# A minibinder interface with a bacterial ChrB C-terminal domain

The target is a bacterial ChrB C-terminal domain-containing protein, possibly represented here by a single domain.

Target sequence: MKWVTRERPVIDRIACPWLIAKFIDQEPEFLFVPPDKVMTVAQETGATPYDVPGVEYTHFGEGCSFDAFVEKHDLAKDPAIATIAAIVRGADTDRHDLTPQSAGLLAISMGLRDVTPDDHEVLRHGFVIYDALYAWASRRKAETHSWPPKAKA

The site consists largely of loops. Target residues D51 to G54 neighbour R6 and P35, while H59 to G63 and the highly charged D92 to R95 supply further polar surface. The binder, 67 residues long, meets this site mainly through its second helix and C-terminal tail.

Starting binder: QLDEVLQPGETLEEAYRRTRRLKRYWKAVLRRMKGKMSPEAYEELERAYYRYFNQRDHIFRYYFGLY

Folding the sequences together gives this model.
């Protein structure tokens, strides 16, 4: 399937492609376009937009787009995914102290974009980072924060 | 989405500056109230703060082409 979001991916826009490629879509194609072109490209190519205000796979309540994918696809049954979701949520939603890893992930994600001009190379490097996080999280017995995000006020 | 963050006649940049001022104000209120109300009431207030500003922060990041 085709997936489209805004160019110069950081945080959510790296994490979501990793989750899609590993657990959701066996033959994904990732498109990166200017913010004002995302919905046009989605319509013209049949690509699914994500991390765009108002679409299915976007920020909601206290959650980020990664949380939307995890909820829609019931992936929190994997404790490693639930652990990663908390880390990504902290990095992407201005809650950088939510987990011990969240501020570090933010810094790495921002730096990776800045040293890597090609967005698909950003994903290639980012997939190594998330594969490493998944391996690390899989050796843990429990996540440090619960799933789902606390949405009720 | 944009209609959730814009007031009539307001540019996107003006809405961003106004929202950032509002966010700073309410974040300071949260910090003053910590320890001055029940832990449960504080947690609900904090969650309401994050729910309100999470969507707005994302909208601004998107349309300004930020991270």
């Amino acid at each position: 399937m085709k997936w489209v979001t805004r160019e110069r991916p950081v945080i959510d826009r790296i994490a979501c492609p990793w989750l899609i490629a590993k657990f959701i879509d066996q033959e994904p194609e990732f498109l990166f376009v200017p913010p004002d072109k995302v919905m046009t490209v989605a319509q013209e190519t049949g690509a699914t937009p994500y991390d765009v205000p108002g679409v299915e796979y976007t920020h909601f309540g206290e959650g980020c787009s990664f949380d939307a994918f995890v909820e829609k696809h019931d992936l929190a049954k994997d404790p490693a995914i639930a652990t990663i979701a908390a880390i990504v949520r902290g990095a992407d939603t201005d809650r950088h102290d939510l987990t011990p890893q969240s501020a570090g992930l933010l810094a790495i994600s921002m730096g990776l974009r800045d040293v890597t001009p090609d967005d698909h190379e950003v994903l290639r490097h980012g997939f190594v980072i998330y594969d490493a996080l998944y391996a690390w999280a899989s050796r843990r017995k429990a996540e440090t924060h619960s799933w789902p995000p606390k949405a009720k006020a | 989405q944009l209609d959730e963050v814009l007031q009539p006649g307001e540019t996107l940049e003006e809405a961003y500056r106004r929202t950032r001022r509002l966010k700073r104000y309410w974040k300071a209120v949260l910090r003053r109230m910590k320890g001055k109300m029940s832990p449960e009431a504080y947690e609900e207030l904090e969650r309401a703060y994050y729910r309100y500003f999470n969507q707005r922060d994302h909208i601004f990041r998107y349309y300004f082409g930020l991270y």

Every structure and binding effect described here is computed rather than measured, however plausible it seems. Each step alters the best design so far, the incumbent, and is compared with it.

## The second helix and its tail

The first step combines E46R and G65N. Binder E46, in helix 2, has no stable target contact, and G65, in the tail, only grazes target R6 and P35. The sequence containing both changes is predicted to bind more tightly and becomes the incumbent. R46 forms a salt bridge with target E62, though near the like-charged R95, and N65 hydrogen-bonds to target R6 and rests against P35. Either change could account for the gain.

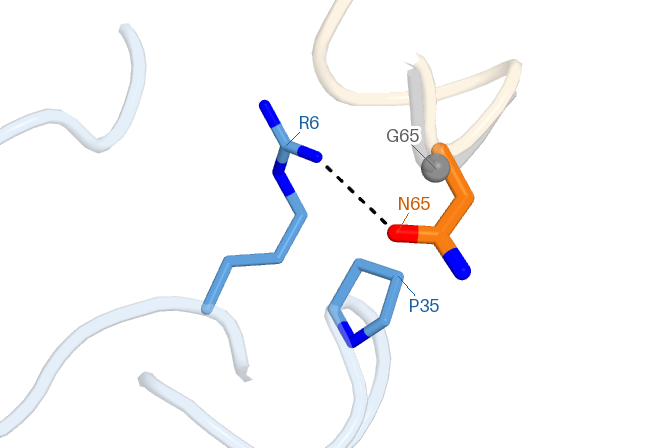
G65N beside target R6 and P35, with the old side chain gray, the new one orange and target residues blue. Throughout, dashed lines are the polar contacts of just the one model drawn; only those that persist from model to model count as bonds in the text.

N54Y replaces a helix 2 asparagine that hydrogen-bonds to target H59 and the backbone of G61 and G63, and touches T93. Predicted binding is diminished. Tyrosine lies against target E62 and T93 but makes none of those bonds, suggesting that bulk cannot replace them.

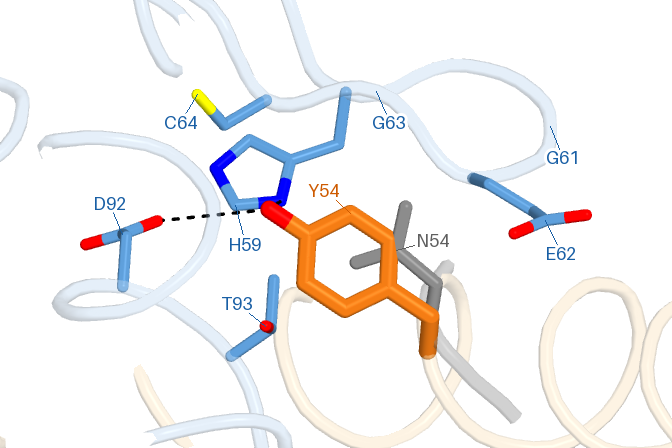
N54Y among target H59, G61, E62, G63 and T93.

Y63K alters a residue late in helix 2 that only brushes target P53. The change seems neutral for modelled binding. Lysine finds no lasting partner, and binder L2 takes over from Q1 against target P53. The tyrosine probably contributes little in this design.

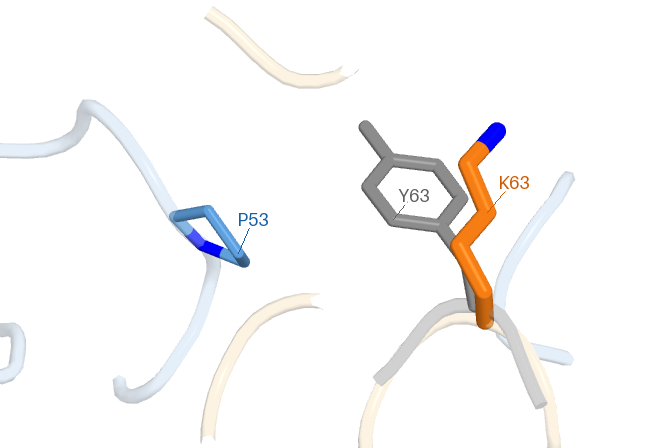
Y63K near target P53.

Y62K replaces the adjacent tyrosine, which nestles among target R6, P35, V52 and P53 and hydrogen-bonds to the P35 backbone. This variant is expected to be far less able to bind. No reliable bound arrangement emerges, plausibly because a flexible, charged chain cannot stand in for a broad ring against proline and valine.

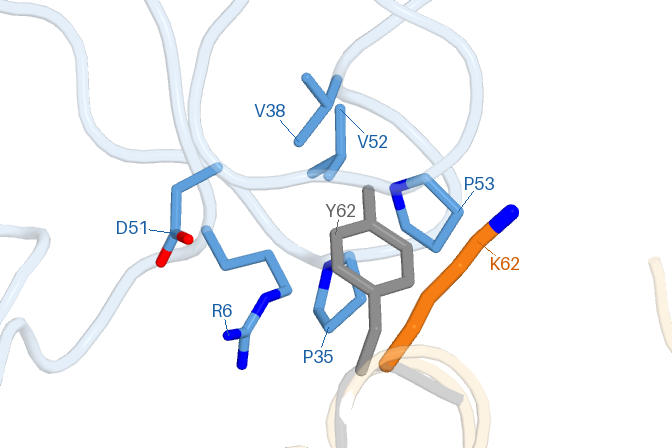
Y62K amid target R6, P35, V52 and P53.

## Around target E62 and R6

R47H changes a helix 2 arginine that leans on target E62. The resulting sequence is predicted to bind more tightly and is carried forward. Histidine keeps that contact and adds a hydrogen bond to it, while binder Y50 and N54 also settle against the glutamate. This closer fit may outweigh the loss of the salt bridge from binder R46.

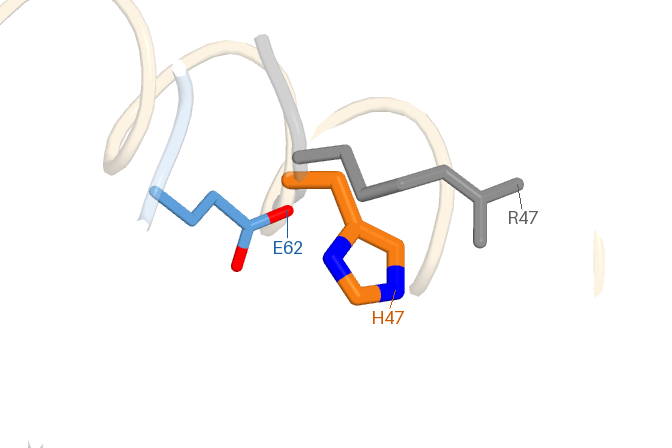
R47H beside target E62.

Y50F and L66Q are examined together. Binder Y50, in helix 2, touches target E62 and R95, and the backbone of tail residue L66 hydrogen-bonds to target R6. Computed binding is weakened, and neither change is kept. Both new residues preserve these contacts, but binder Y67 loses its backbone bond to target R6 while gaining contact with V10 and I11. That lost bond may matter, although neither change can be singled out.

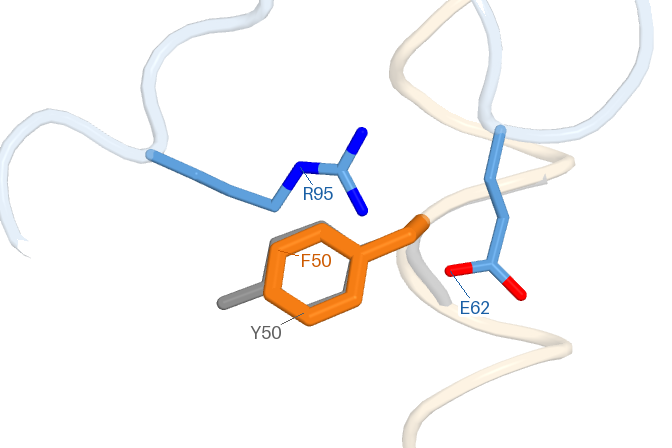
Y50F with target E62 and R95.

N54H returns to the asparagine that bonds to target H59, G61 and G63 and now touches E62. The change appears to hurt predicted binding severely. Histidine retains the bonds to target H59 and G63 but not to G61. Its larger ring may fit the loop poorly, but the contacts do not explain why the penalty exceeds that of tyrosine.

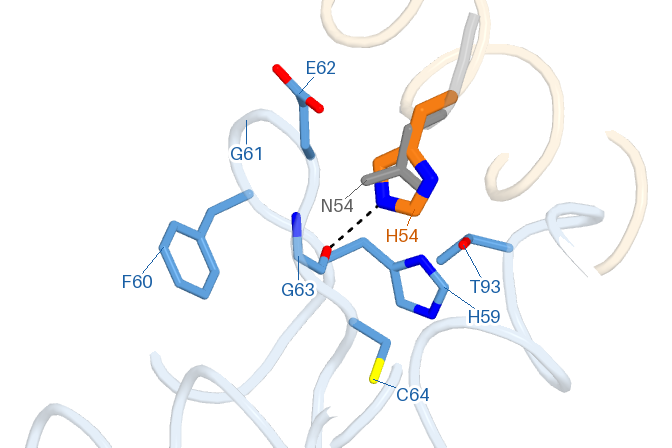
N54H alongside target H59, G61, E62, G63 and T93.

N65V replaces the tail asparagine that hydrogen-bonds to target R6 and contacts P35. The variant is expected to bind less well. Valine still meets target P35, but its side chain cannot hydrogen-bond, and the backbone bond from binder L66 to target R6 also disappears. Asparagine thus seems to help secure the tail.

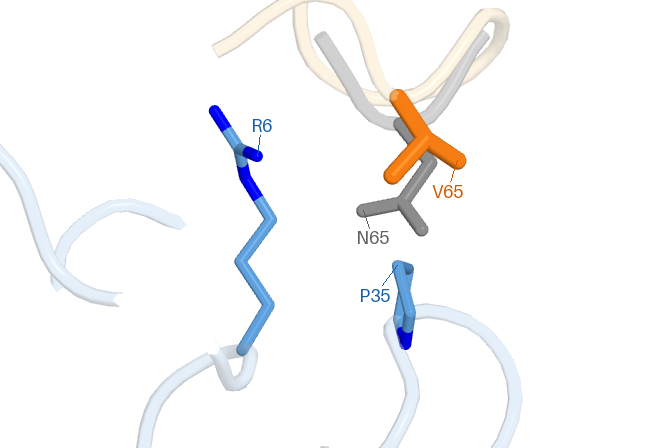
N65V near target R6 and P35.

Y50E puts an acid in place of the ring lying against target E62 and R95. This sequence is predicted to bind about as tightly, so the incumbent stands. Glutamate keeps both contacts and forms a salt bridge with target R95, a benefit perhaps offset by desolvation and the nearby negative charge of E62.

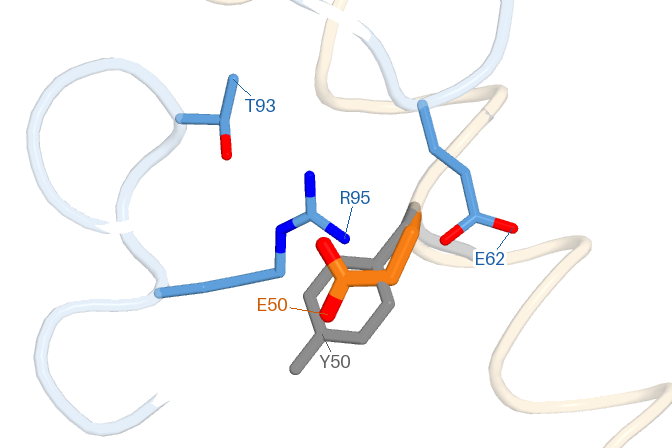
Y50E with target E62, T93 and R95.

## The first helix and the chain ends

L22K concerns a helix 1 leucine with no persistent target contact. Modelled binding is essentially unaffected, and the change is not kept. Lysine likewise finds no partner, as expected of a position outside the interface.

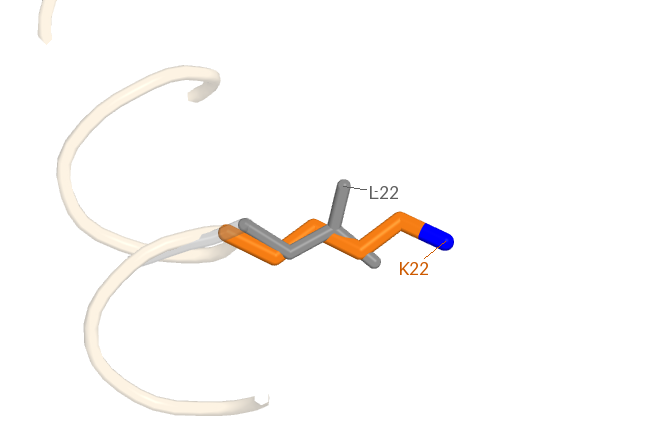
L22K, with no target residue close enough to be drawn.

Y67H alters the binder's C-terminal residue, which rests on target M110 and bonds through its backbone to R6. The change seems to damage predicted binding greatly. Histidine still reaches target M110, but the R6 bond is lost, as is the contact of binder N54 with target E62. The larger tyrosine ring may hold the tail's backbone in position.

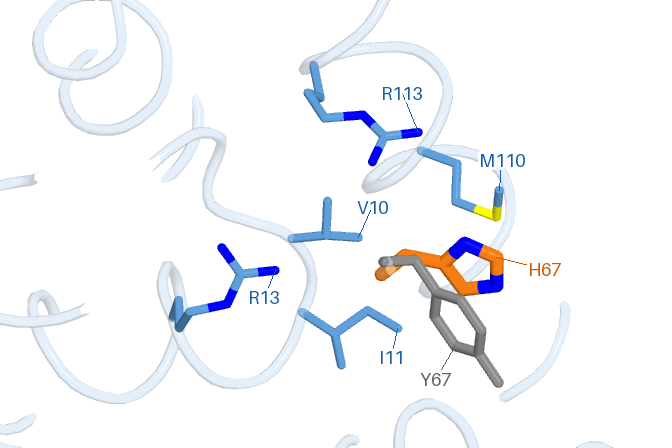
Y67H among target V10, I11, R13, M110 and R113.

Q1G removes the N-terminal side chain, which lies against target P53 and G54. The variant is expected to bind about as well and is not adopted. Glycine only skims target P53, while binder Y67 gains contact with target I11. The glutamine's contacts appear dispensable.

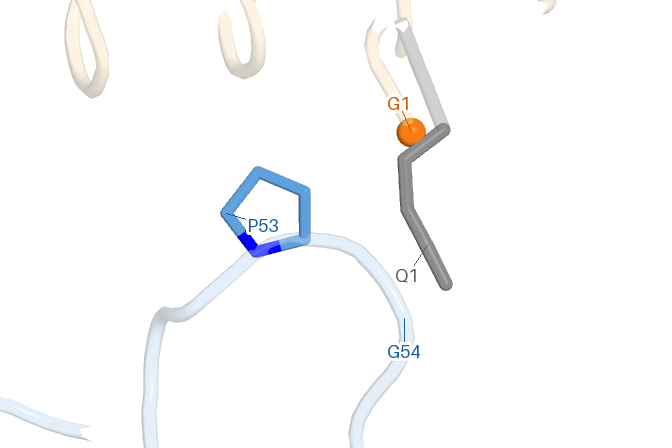
Q1G beside target P53 and G54.

## Along the target loops from D51 to G63

Y62R revisits the tyrosine seated among target R6, P35, V52 and P53. The sequence containing it is predicted to bind far more loosely. As with lysine, the binder cannot be placed with confidence. Both substitutions remove the ring and introduce positive charge near target R6, and either effect could be responsible.

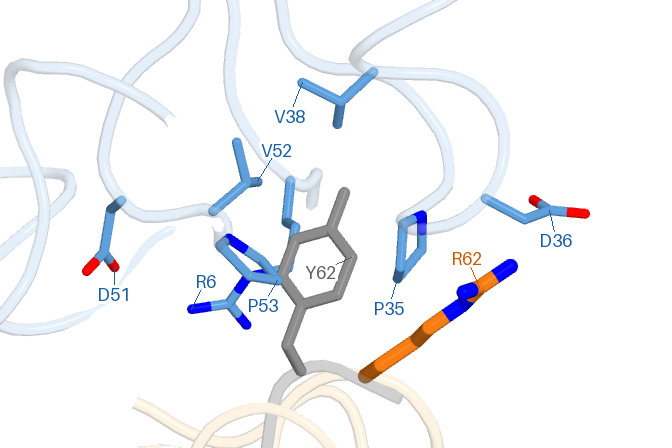
Y62R amid target R6, P35, V52 and P53.

N54D exchanges the amide bonded to target H59, G61 and G63 for a carboxylate of similar size. Computed binding is reduced. Aspartate touches target T93 and forms a salt bridge with R95, but loses the original hydrogen bonds. Its side chain cannot donate to backbone carbonyls, which suggests that size alone is insufficient here.

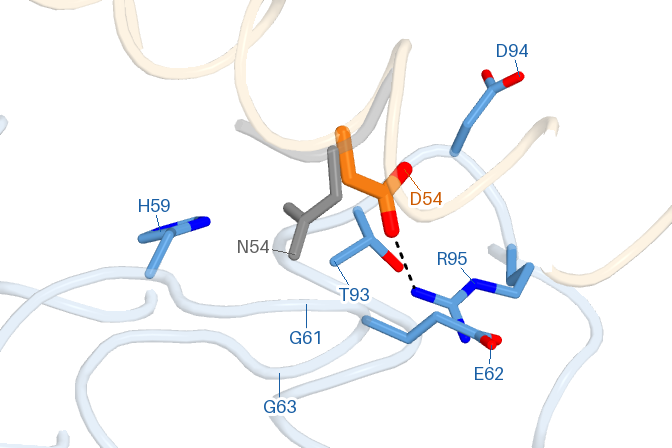
N54D with target H59, G61, G63, T93 and R95.

F64L changes a residue at the end of helix 2 that has no sustained target contact. It seems to help predicted binding and enters the incumbent. Leucine also stays clear of the target, but binder Y63 now meets target P53, and binder Y67 reaches target V10 and I11. The effect is presumably indirect, and those tail contacts alone cannot explain it, since they also arise in less favored variants.

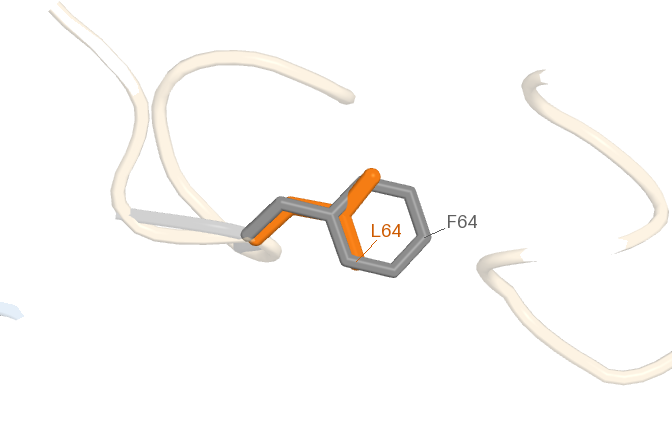
F64L, with no target residue near enough to be shown.

Q55L replaces a helix 2 glutamine in glancing contact with target H59, F60 and G61. The variant is expected to be about as able to bind, and glutamine stays. Leucine sits more firmly against target H59 and F60, but this added contact apparently counts for little.

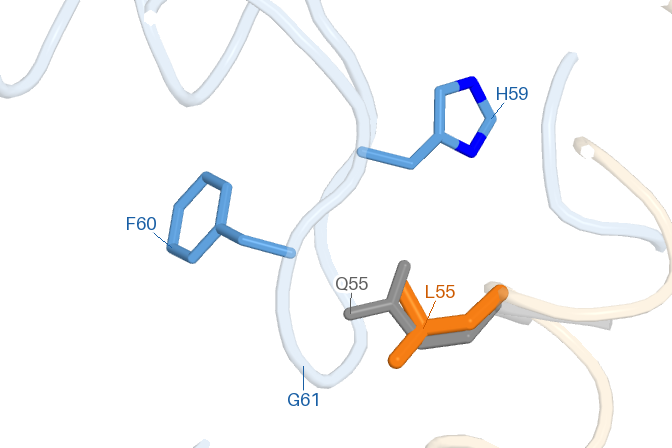
Q55L alongside target H59, F60 and G61.

Q1N shortens the N-terminal residue, which touches target P53. Predicted tightness is essentially unchanged, and the incumbent remains. Asparagine keeps the contact and adds a hydrogen bond to the target P53 backbone, perhaps of little value at a mobile chain end.

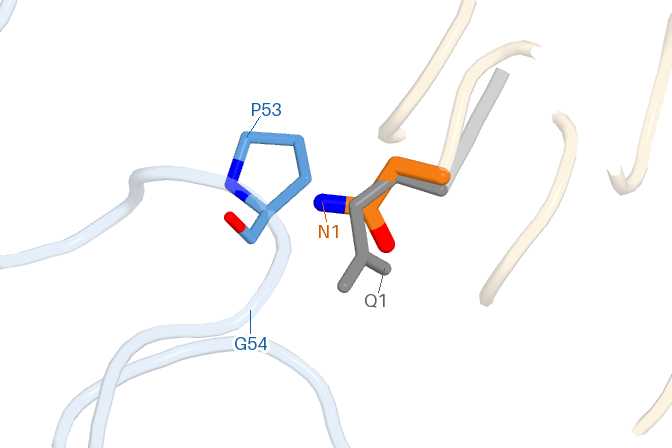
Q1N near target P53 and G54.

H47L and Y50V are examined as a pair. Binder H47 hydrogen-bonds to target E62, and binder Y50 touches target E62 and R95. Modelled binding is largely unaffected, and neither change is retained. Both new residues preserve the packing, but the hydrogen bond goes, as does the contact of binder R51 with target E62. Binder R46 regains its salt bridge to that glutamate, which may compensate.

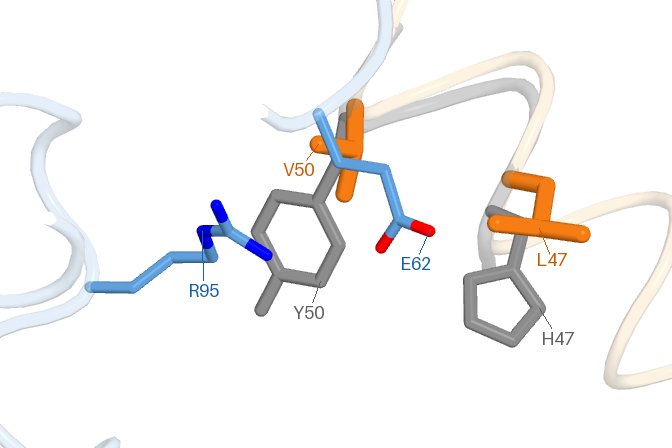
H47L and Y50V with target E62 and R95.

## The interface as a whole

The best design carries E46R, R47H, F64L and G65N, and is predicted to bind far better than the start, with a confidently modelled interface.

Final binder: QLDEVLQPGETLEEAYRRTRRLKRYWKAVLRRMKGKMSPEAYEELRHAYYRYFNQRDHIFRYYLNLY

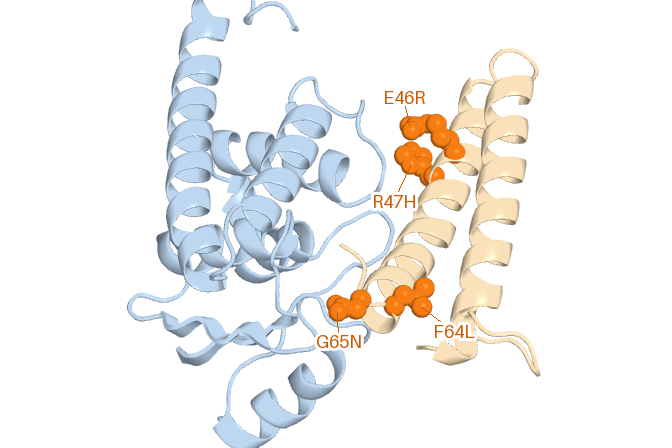
The final complex, with the target pale blue, the binder pale orange and side chains that differ from the start as orange spheres.

The predictions favor a binder anchored by Y62, N54 and Y67. Position 62 suits a tyrosine against target P35, V52 and P53. Position 54 suits a compact, neutral amide that bonds to target H59 and the backbone of G61 and G63. In the tail, asparagine at 65 and tyrosine at 67 appear to sustain hydrogen bonds to target R6. Binder K23, H58 and R61 also engage target D94, D51 and D92 respectively, though their importance is untested.

Around these anchors, the predictions prefer histidine to arginine at binder position 47 and leucine to phenylalanine at 64. Positions 1, 22, 50, 55 and 63 tolerate the single changes tried, with no clear gain from extra contacts. The predictions argue against a positive side chain at 62, a ring or an acid at 54, and tail changes that give up hydrogen bonds to target R6.